Nanobody design against a Pseudomonadota glycoside hydrolase

An arginine near the end of a helix marks this site, presenting both its long side chain and its backbone to the binder. It belongs to a glycoside hydrolase family protein from Pseudomonadota, shown here in a sequence that may be just one domain. The binder is a nanobody of 113 residues. Every structure and every effect on binding described here is computed, not measured.

Target sequence: MKPGAIHFGTTEGVKVGDKTTPVRALIRLRADAAEKEVALRRCFGDVKLYQREWDAFVGLAHNAGATSVCMNNERTGPSTIVQRLQANDHKGACEAILLYDRAGQVNKPQDRCSHPDNRTCRGVWTDRQRLRAMCLGEPMP

Starting nanobody: DVQLVESGGGLVQPGGSLRLSCAASESIRGILWIAWYRQGPGEQRELVAVIMSGGMTMYADSVKGRFTISRDNAKNMVYLLMSNLRPEDTAVYYCNRGKKSPWGQGTQVTVSS

Backbone model:
Amino acid sequence: MKPGAIHFGTTEGVKVGDKTTPVRALIRLRADAAEKEVALRRCFGDVKLYQREWDAFVGLAHNAGATSVCMNNERTGPSTIVQRLQANDHKGACEAILLYDRAGQVNKPQDRCSHPDNRTCRGVWTDRQRLRAMCLGEPMP
Amino acid sequence: DVQLVESGGGLVQPGGSLRLSCAASESIRGILWIAWYRQGPGEQRELVAVIMSGGMTMYADSVKGRFTISRDNAKNMVYLLMSNLRPEDTAVYYCNRGKKSPWGQGTQVTVSS
Repeated sequence: MKPGAIHFGTTEGVKVGDKTTPVRALIRLRADAAEKEVALRRCFGDVKLYQREWDAFVGLAHNAGATSVCMNNERTGPSTIVQRLQANDHKGACEAILLYDRAGQVNKPQDRCSHPDNRTCRGVWTDRQRLRAMCLGEPMP
Repeated sequence: DVQLVESGGGLVQPGGSLRLSCAASESIRGILWIAWYRQGPGEQRELVAVIMSGGMTMYADSVKGRFTISRDNAKNMVYLLMSNLRPEDTAVYYCNRGKKSPWGQGTQVTVSS
């Protein structure tokens, strides 16, 4: 974020006396982030993470939901992220962010957001690559 | 490394309840997740319930609403409270912290009239 202003979603600029002022936007954003952090604490507990790893998993939870970060798609066991963290494989846990590449039912390869011919959810794939890079401490792809 | 020992199994009538215990040889505070599994006669071992270090839980569909997993970090214990038991719940029950950890002897639960 640039100094002096914060813009989120469709709320840009500052209007005097408007309930959509940047101060109110910051309050709502902080509340949303705190909710996701609380949810992930129920999953990760006291496990030690670098700040970049934590921030990446919070970002993933914001988009995909905290439960999906912690549990597999069927909710019958731990997610790949959690399994790799328990094995002390933090690099592999970061790579597992790329497994979150669907926005709905997948009936053909092109339905995956990661597929080069996908036309509906490439932004999800771009976000996952950004989160993976953040998690690993690497430059953005 | 950490040894997990199961206990509390037994014979119970359909509709009955049992509480299984998983005693850890060391502190469980640093263990990210611990799970209960079961293996019925002639069956492969299946996941029953998971509890995360922060308290989040998950259950197999076959036991949702009937079983409750919990952990007590101060006592180094994980529990499985089984309610409304059915003959299909008959199995040897194991607790484990992942596929690389050794399996204990388990504890037999038999649901029979």

Numbering is sequential along each chain and follows no antibody scheme. At the start, the binder's CDR2 residues Gly54, Gly55 and Met56 form backbone hydrogen bonds with that arginine, target Arg42. In CDR1, Leu32 and Trp33 rest against the target helix carrying Val82 and Gln86, and Arg97 of CDR3 also reaches Gln86. Each step modifies the best design so far, initially this one.

Step 1. The swaps M56F and K100P together improve predicted target engagement over the starting design. In CDR2, Phe56 covers the same target residues as the methionine (Arg42, Cys43, Cys70 and Met71) but gives up the backbone hydrogen bond to Arg42. Position 100, in CDR3, has no lasting contact before or after. The binder shifts, drawing Leu32 from target Phe44 and Leu85 toward Pro78, and Trp33 onto Met71 and Arg75. A rigid ring may suit this largely nonpolar patch, but neither swap can be credited alone. Both are carried forward.

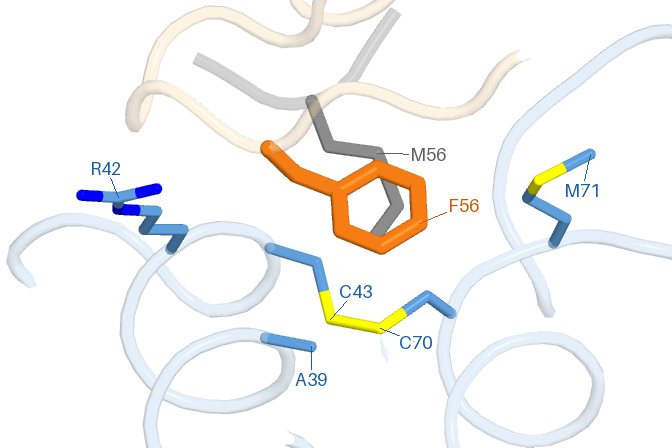
M56F beside target Arg42, Cys43, Cys70 and Met71, with the old side chain gray, the new one orange and target residues blue. In every panel, a dashed line is a polar contact in that particular model; the text follows the consensus of the predictions, so the two can differ.

Step 2. The predicted binding outcome for S101F, compared with the best design so far, is a large loss. Ser101 in CDR3 has no regular contact with the target, and the phenylalanine only grazes target Gln86. The binder moves, taking Trp33 off target Met71 and Arg75. The added bulk seems to disturb the pose without finding a surface of its own.

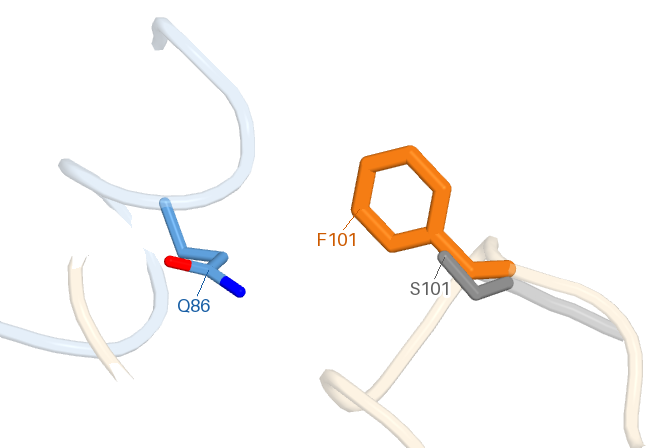
S101F near target Gln86, with the old binder overlaid on the new pose.

Step 3. With G54S in place, predicted binding falls. In the best design so far, this CDR2 glycine lightly brushes target Arg42 and Gly45. The serine instead hydrogen-bonds to target Gln86, with the binder in a different pose. Glycine allows backbone angles that other residues resist, so the new bond may come at the cost of the loop's shape.

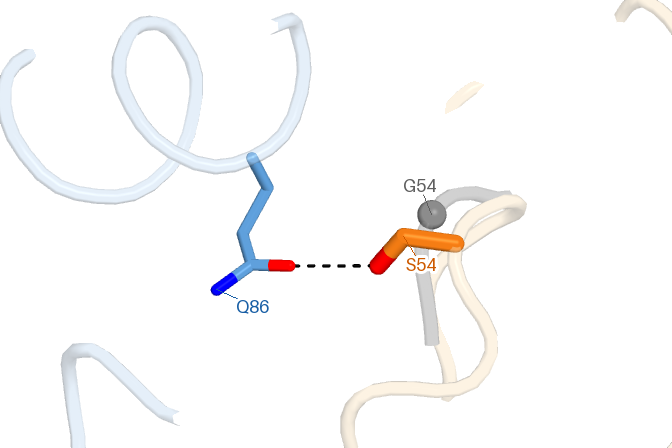
G54S and target Gln86, with the old binder overlaid on the new pose.

Step 4. The swap W33A sharply reduces predicted target engagement. The CDR1 tryptophan spreads over target Met71 and the loop from Arg75 to Pro78, whereas alanine reaches only Pro78. The pose adjusts and binder Leu47, Val50 and Met52 pick up contacts, but these apparently cannot replace the surface buried by the ring.

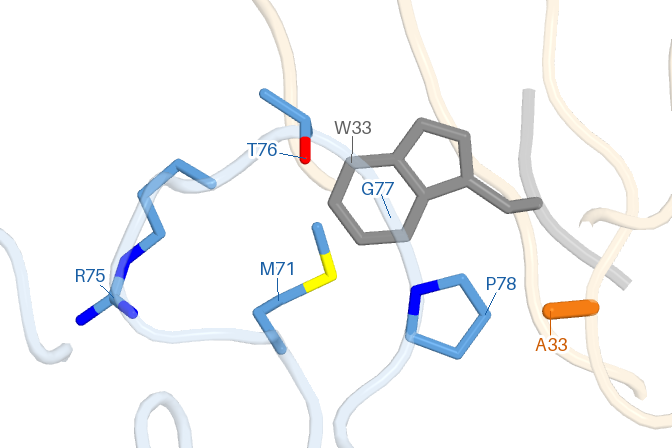
W33A facing target Met71, Arg75, Thr76, Gly77 and Pro78.

Step 5. For K99I, the predicted outcome is a loss against the best design so far. Lys99 in CDR3 shares a backbone hydrogen bond with target Thr76, while isoleucine holds no contact and the binder shifts. Since the bond uses the main chain, the effect is probably indirect, with the branched side chain perhaps changing how the loop lies.

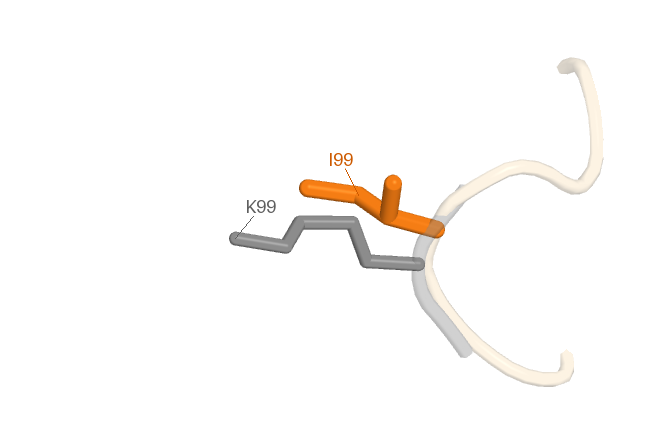
K99I, with the old binder overlaid on the new pose and no target residue near enough to draw.

Step 6. With L32P in place, predicted binding drops steeply. Leu32 in CDR1 lies against target Pro78, Val82 and Gln86. The proline variant cannot be placed reliably on the target, so its contacts are unknown. Proline shortens the nonpolar reach, removes the backbone NH and restricts the loop, and any of these could matter.

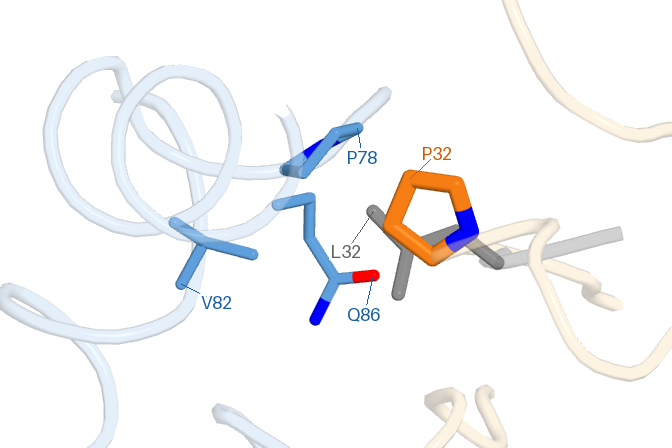
L32P with target Pro78, Val82 and Gln86.

Step 7. Predicted target engagement with V50E and M58V is far below that of the best design so far. Both positions are in CDR2 and face target Met71, which Val50 skims and Met58 leans on. The variant has no dependable modelled pose. A charge beside a nonpolar residue could be costly, as could a shorter side chain at 58, but the two effects cannot be separated.

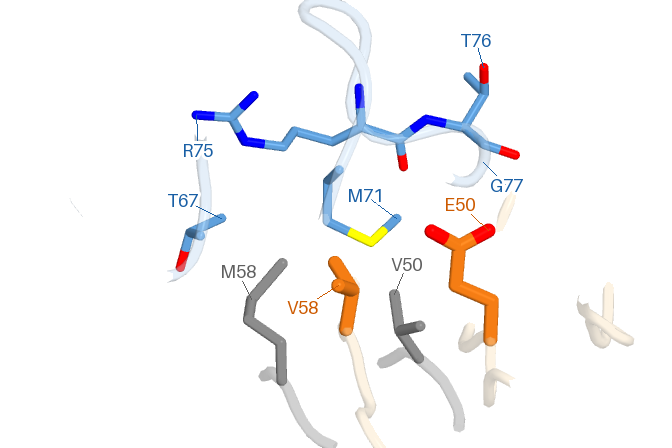
V50E and M58V near target Thr67, Met71, Arg75, Thr76 and Gly77.

Step 8. The predicted outcome for G54Q is a large loss. Glutamine leaves the glycine's place near target Arg42 and Gly45 and makes only glancing contact with Gln86. Binder Leu32 and Trp33 slide toward target Gln83, and Trp33 leaves Met71 and Arg75. As with serine, a side chain here appears to unseat the binder.

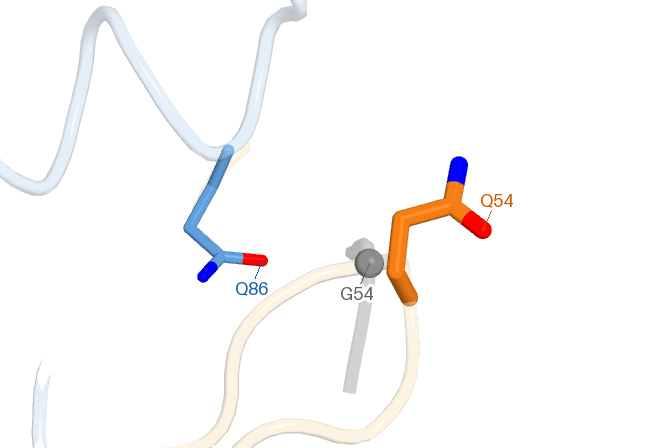
G54Q near target Gln86, with the old binder overlaid on the new pose.

Step 9. With W33H in place, predicted binding falls a long way. Like alanine, histidine keeps only target Pro78 from the tryptophan's broad footprint. New hydrogen bonds from binder Tyr37 to target Thr76 and from binder Gly54 to target Arg42 do not compensate. A ring alone seems insufficient, probably because this one is small and polar.

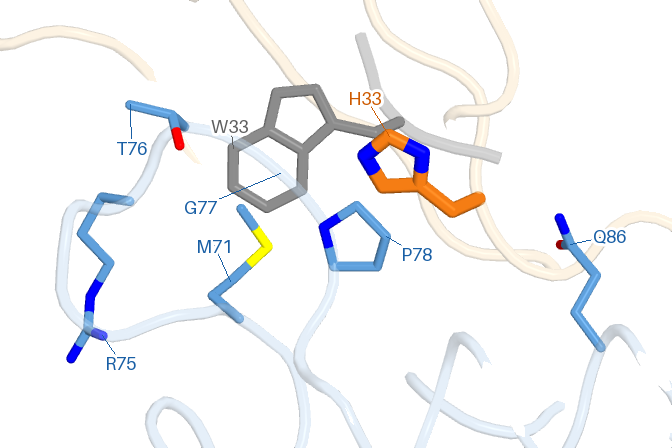
W33H with target Met71, the Arg75 to Pro78 loop and Gln86.

Step 10. The swap S53N improves predicted target engagement relative to the best design so far. Ser53 in CDR2 has no persistent contact at this stage. Asparagine fits against target Gly45 and Val47 and hydrogen-bonds to the backbone of Asp46, so its longer, neutral amide plausibly suits this exposed loop. The pose shifts too: binder Leu32 settles among target Phe44, Val47 and Leu85, and Trp33 leaves Met71 to lie on Pro78, Val82 and Gln86. The swap is kept.

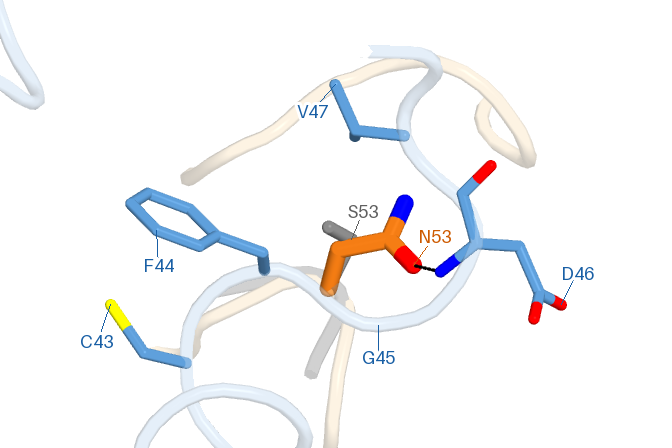
S53N along target Cys43 to Val47, with the old binder overlaid on the new pose.

Step 11. Against this new best design, the predicted outcome for G54A is a large loss. Gly54 now has a backbone hydrogen bond with target Arg42, and alanine touches that residue without the bond. Binder Leu32 is also pulled away from target Phe44, Val47 and Leu85. Even a methyl group seems too much for this turn.

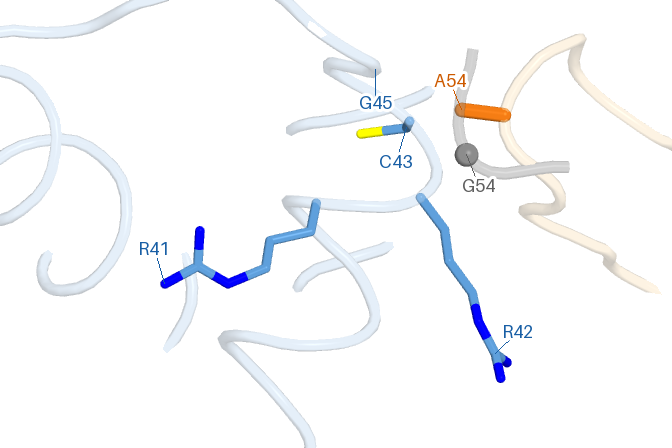
G54A beside target Arg41, Arg42, Cys43 and Gly45.

Step 12. With R97H in place, predicted binding falls. Arg97 in CDR3 lies against target Gln86 and makes a hydrogen bond with it that involves the backbone. Histidine keeps neither contact, presumably because it is too short, and binder Leu32 again slips from its nonpolar patch.

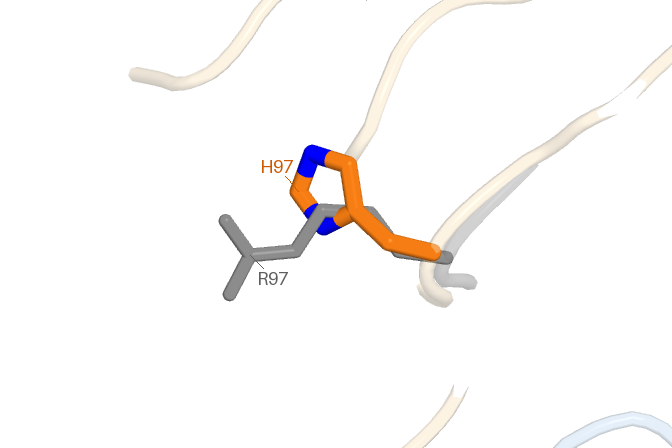
R97H, with the old binder overlaid on the new pose and no target residue within drawing range.

Step 13. The swap L32G greatly reduces predicted target engagement. Leucine nestles among target Phe44, Val47, Val82 and Leu85 and has a backbone hydrogen bond to Gln86, while glycine merely skims Gln86. Neighbouring binder Trp33 also loses target Val82 and Gln86. The leucine side chain appears to anchor CDR1 through hydrophobic burial.

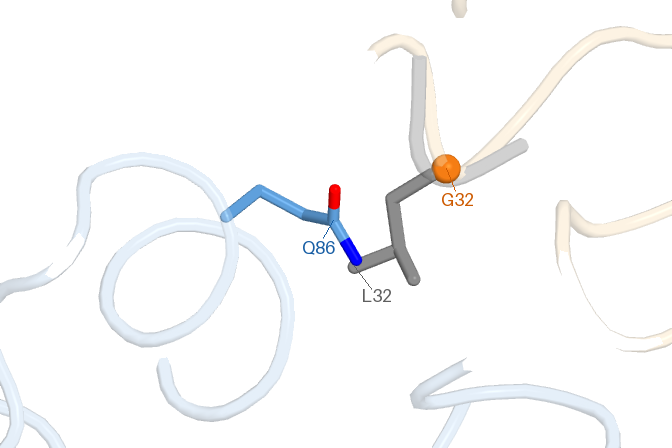
L32G near target Gln86, with the old binder overlaid on the new pose.

Step 14. The predicted outcome for L32F is also a large loss. Phenylalanine touches target Cys43, Phe44, Val82 and Gln86, but misses Val47 and Leu85 and lacks the leucine's hydrogen bond. Binder Trp33 is displaced much as it is with glycine. Shape therefore seems to matter here as well as hydrophobicity, with a flat ring fitting less well than a branched chain.

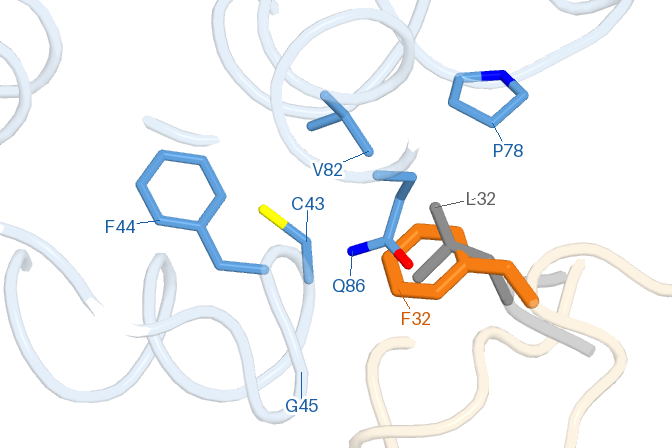
L32F among target Cys43, Phe44, Gly45, Pro78, Val82 and Gln86, with the old binder overlaid on the new pose.

Step 15. With N53D in place, predicted binding falls below the best design so far. Aspartate keeps the contact with target Gly45 and the hydrogen bond to the Asp46 backbone, but loses Val47 and brings a negative charge close to Asp46. Because the two side chains are nearly the same shape, repulsion is the likely cause.

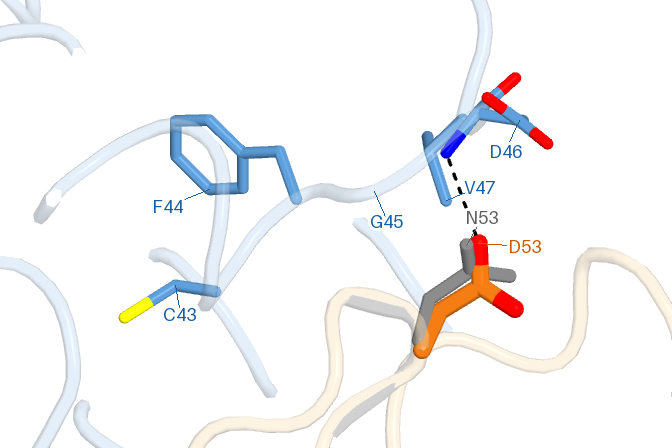
N53D along target Cys43, Phe44, Gly45, Asp46 and Val47.

Step 16. The swap G54T leaves predicted target engagement much reduced. Threonine hydrogen-bonds to the backbone of target Arg42 and touches Cys43 and Gly45, but the glycine's bond between main chains is gone, and binder Leu32 loses target Phe44, Val47 and Val82. The extra local contacts apparently do not repay the disruption to CDR1.

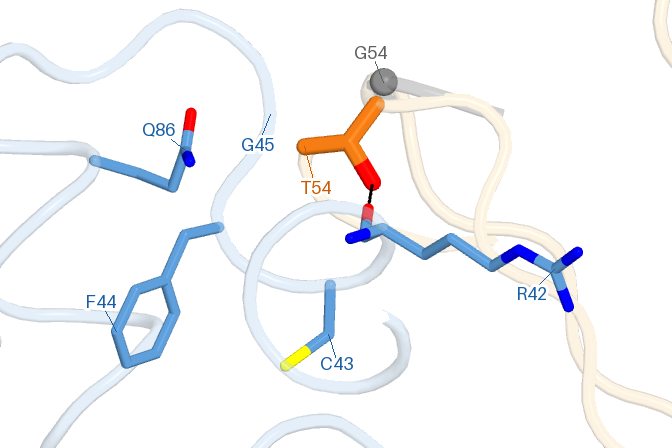
G54T with target Arg42 to Gly45 and Gln86, the old binder overlaid on the new pose.

Step 17. The predicted outcome for W33F, compared with the best design so far, is a gain. Phenylalanine keeps the tryptophan's contacts with target Pro78, Val82 and Gln86, including the backbone hydrogen bond to Gln86, so the contacts do not explain the difference. It may offer enough nonpolar surface in a more compact shape, although alanine and histidine were tried in an earlier pose and are not direct comparisons. The swap is kept.

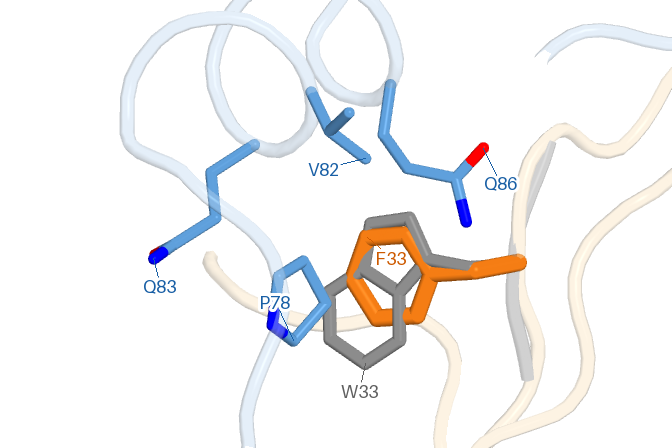
W33F against target Pro78, Val82, Gln83 and Gln86.

The best design overall carries W33F, S53N, M56F and K100P. It is predicted to bind far better than the starting nanobody, and its interface is modelled with confidence.

Final nanobody: DVQLVESGGGLVQPGGSLRLSCAASESIRGILFIAWYRQGPGEQRELVAVIMNGGFTMYADSVKGRFTISRDNAKNMVYLLMSNLRPEDTAVYYCNRGKPSPWGQGTQVTVSS

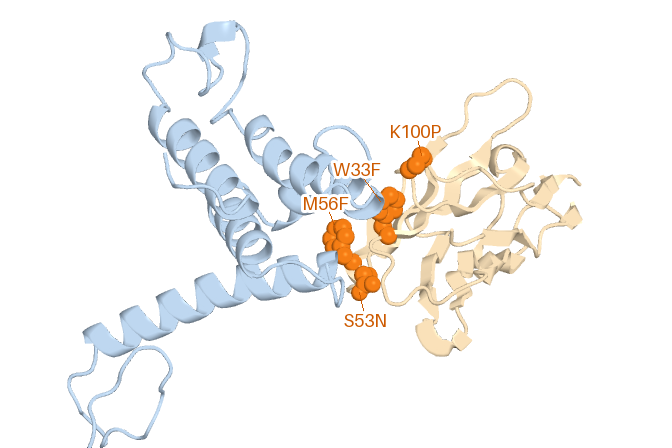
The final complex, with the target pale blue, the binder pale orange and side chains that differ from the start as orange spheres.

The predictions favor a binder that pairs nonpolar packing from CDR1 with backbone hydrogen bonding from CDR2. In CDR1, they favor leucine at 32, set among target Phe44, Val47, Val82 and Leu85, and a sizeable nonpolar aromatic at 33, preferably phenylalanine, over Pro78, Val82 and Gln86. In CDR2, they favor a neutral asparagine at 53 beside target Asp46 and glycine at 54, which joins Gly55 and Phe56 in bonding to the Arg42 backbone in the final model. Phe56 also covers target Cys70 and Met71, though its benefit is never separated from that of Pro100. In CDR3, the long Arg97 is worth keeping for its reach to target Gln86.

The predictions argue against adding a side chain at 54, a negative charge at 53, glycine, proline or phenylalanine at 32, and small or polar residues at 33. They also disfavor histidine at 97, isoleucine at 99, phenylalanine at 101, and glutamate at 50 combined with valine at 58.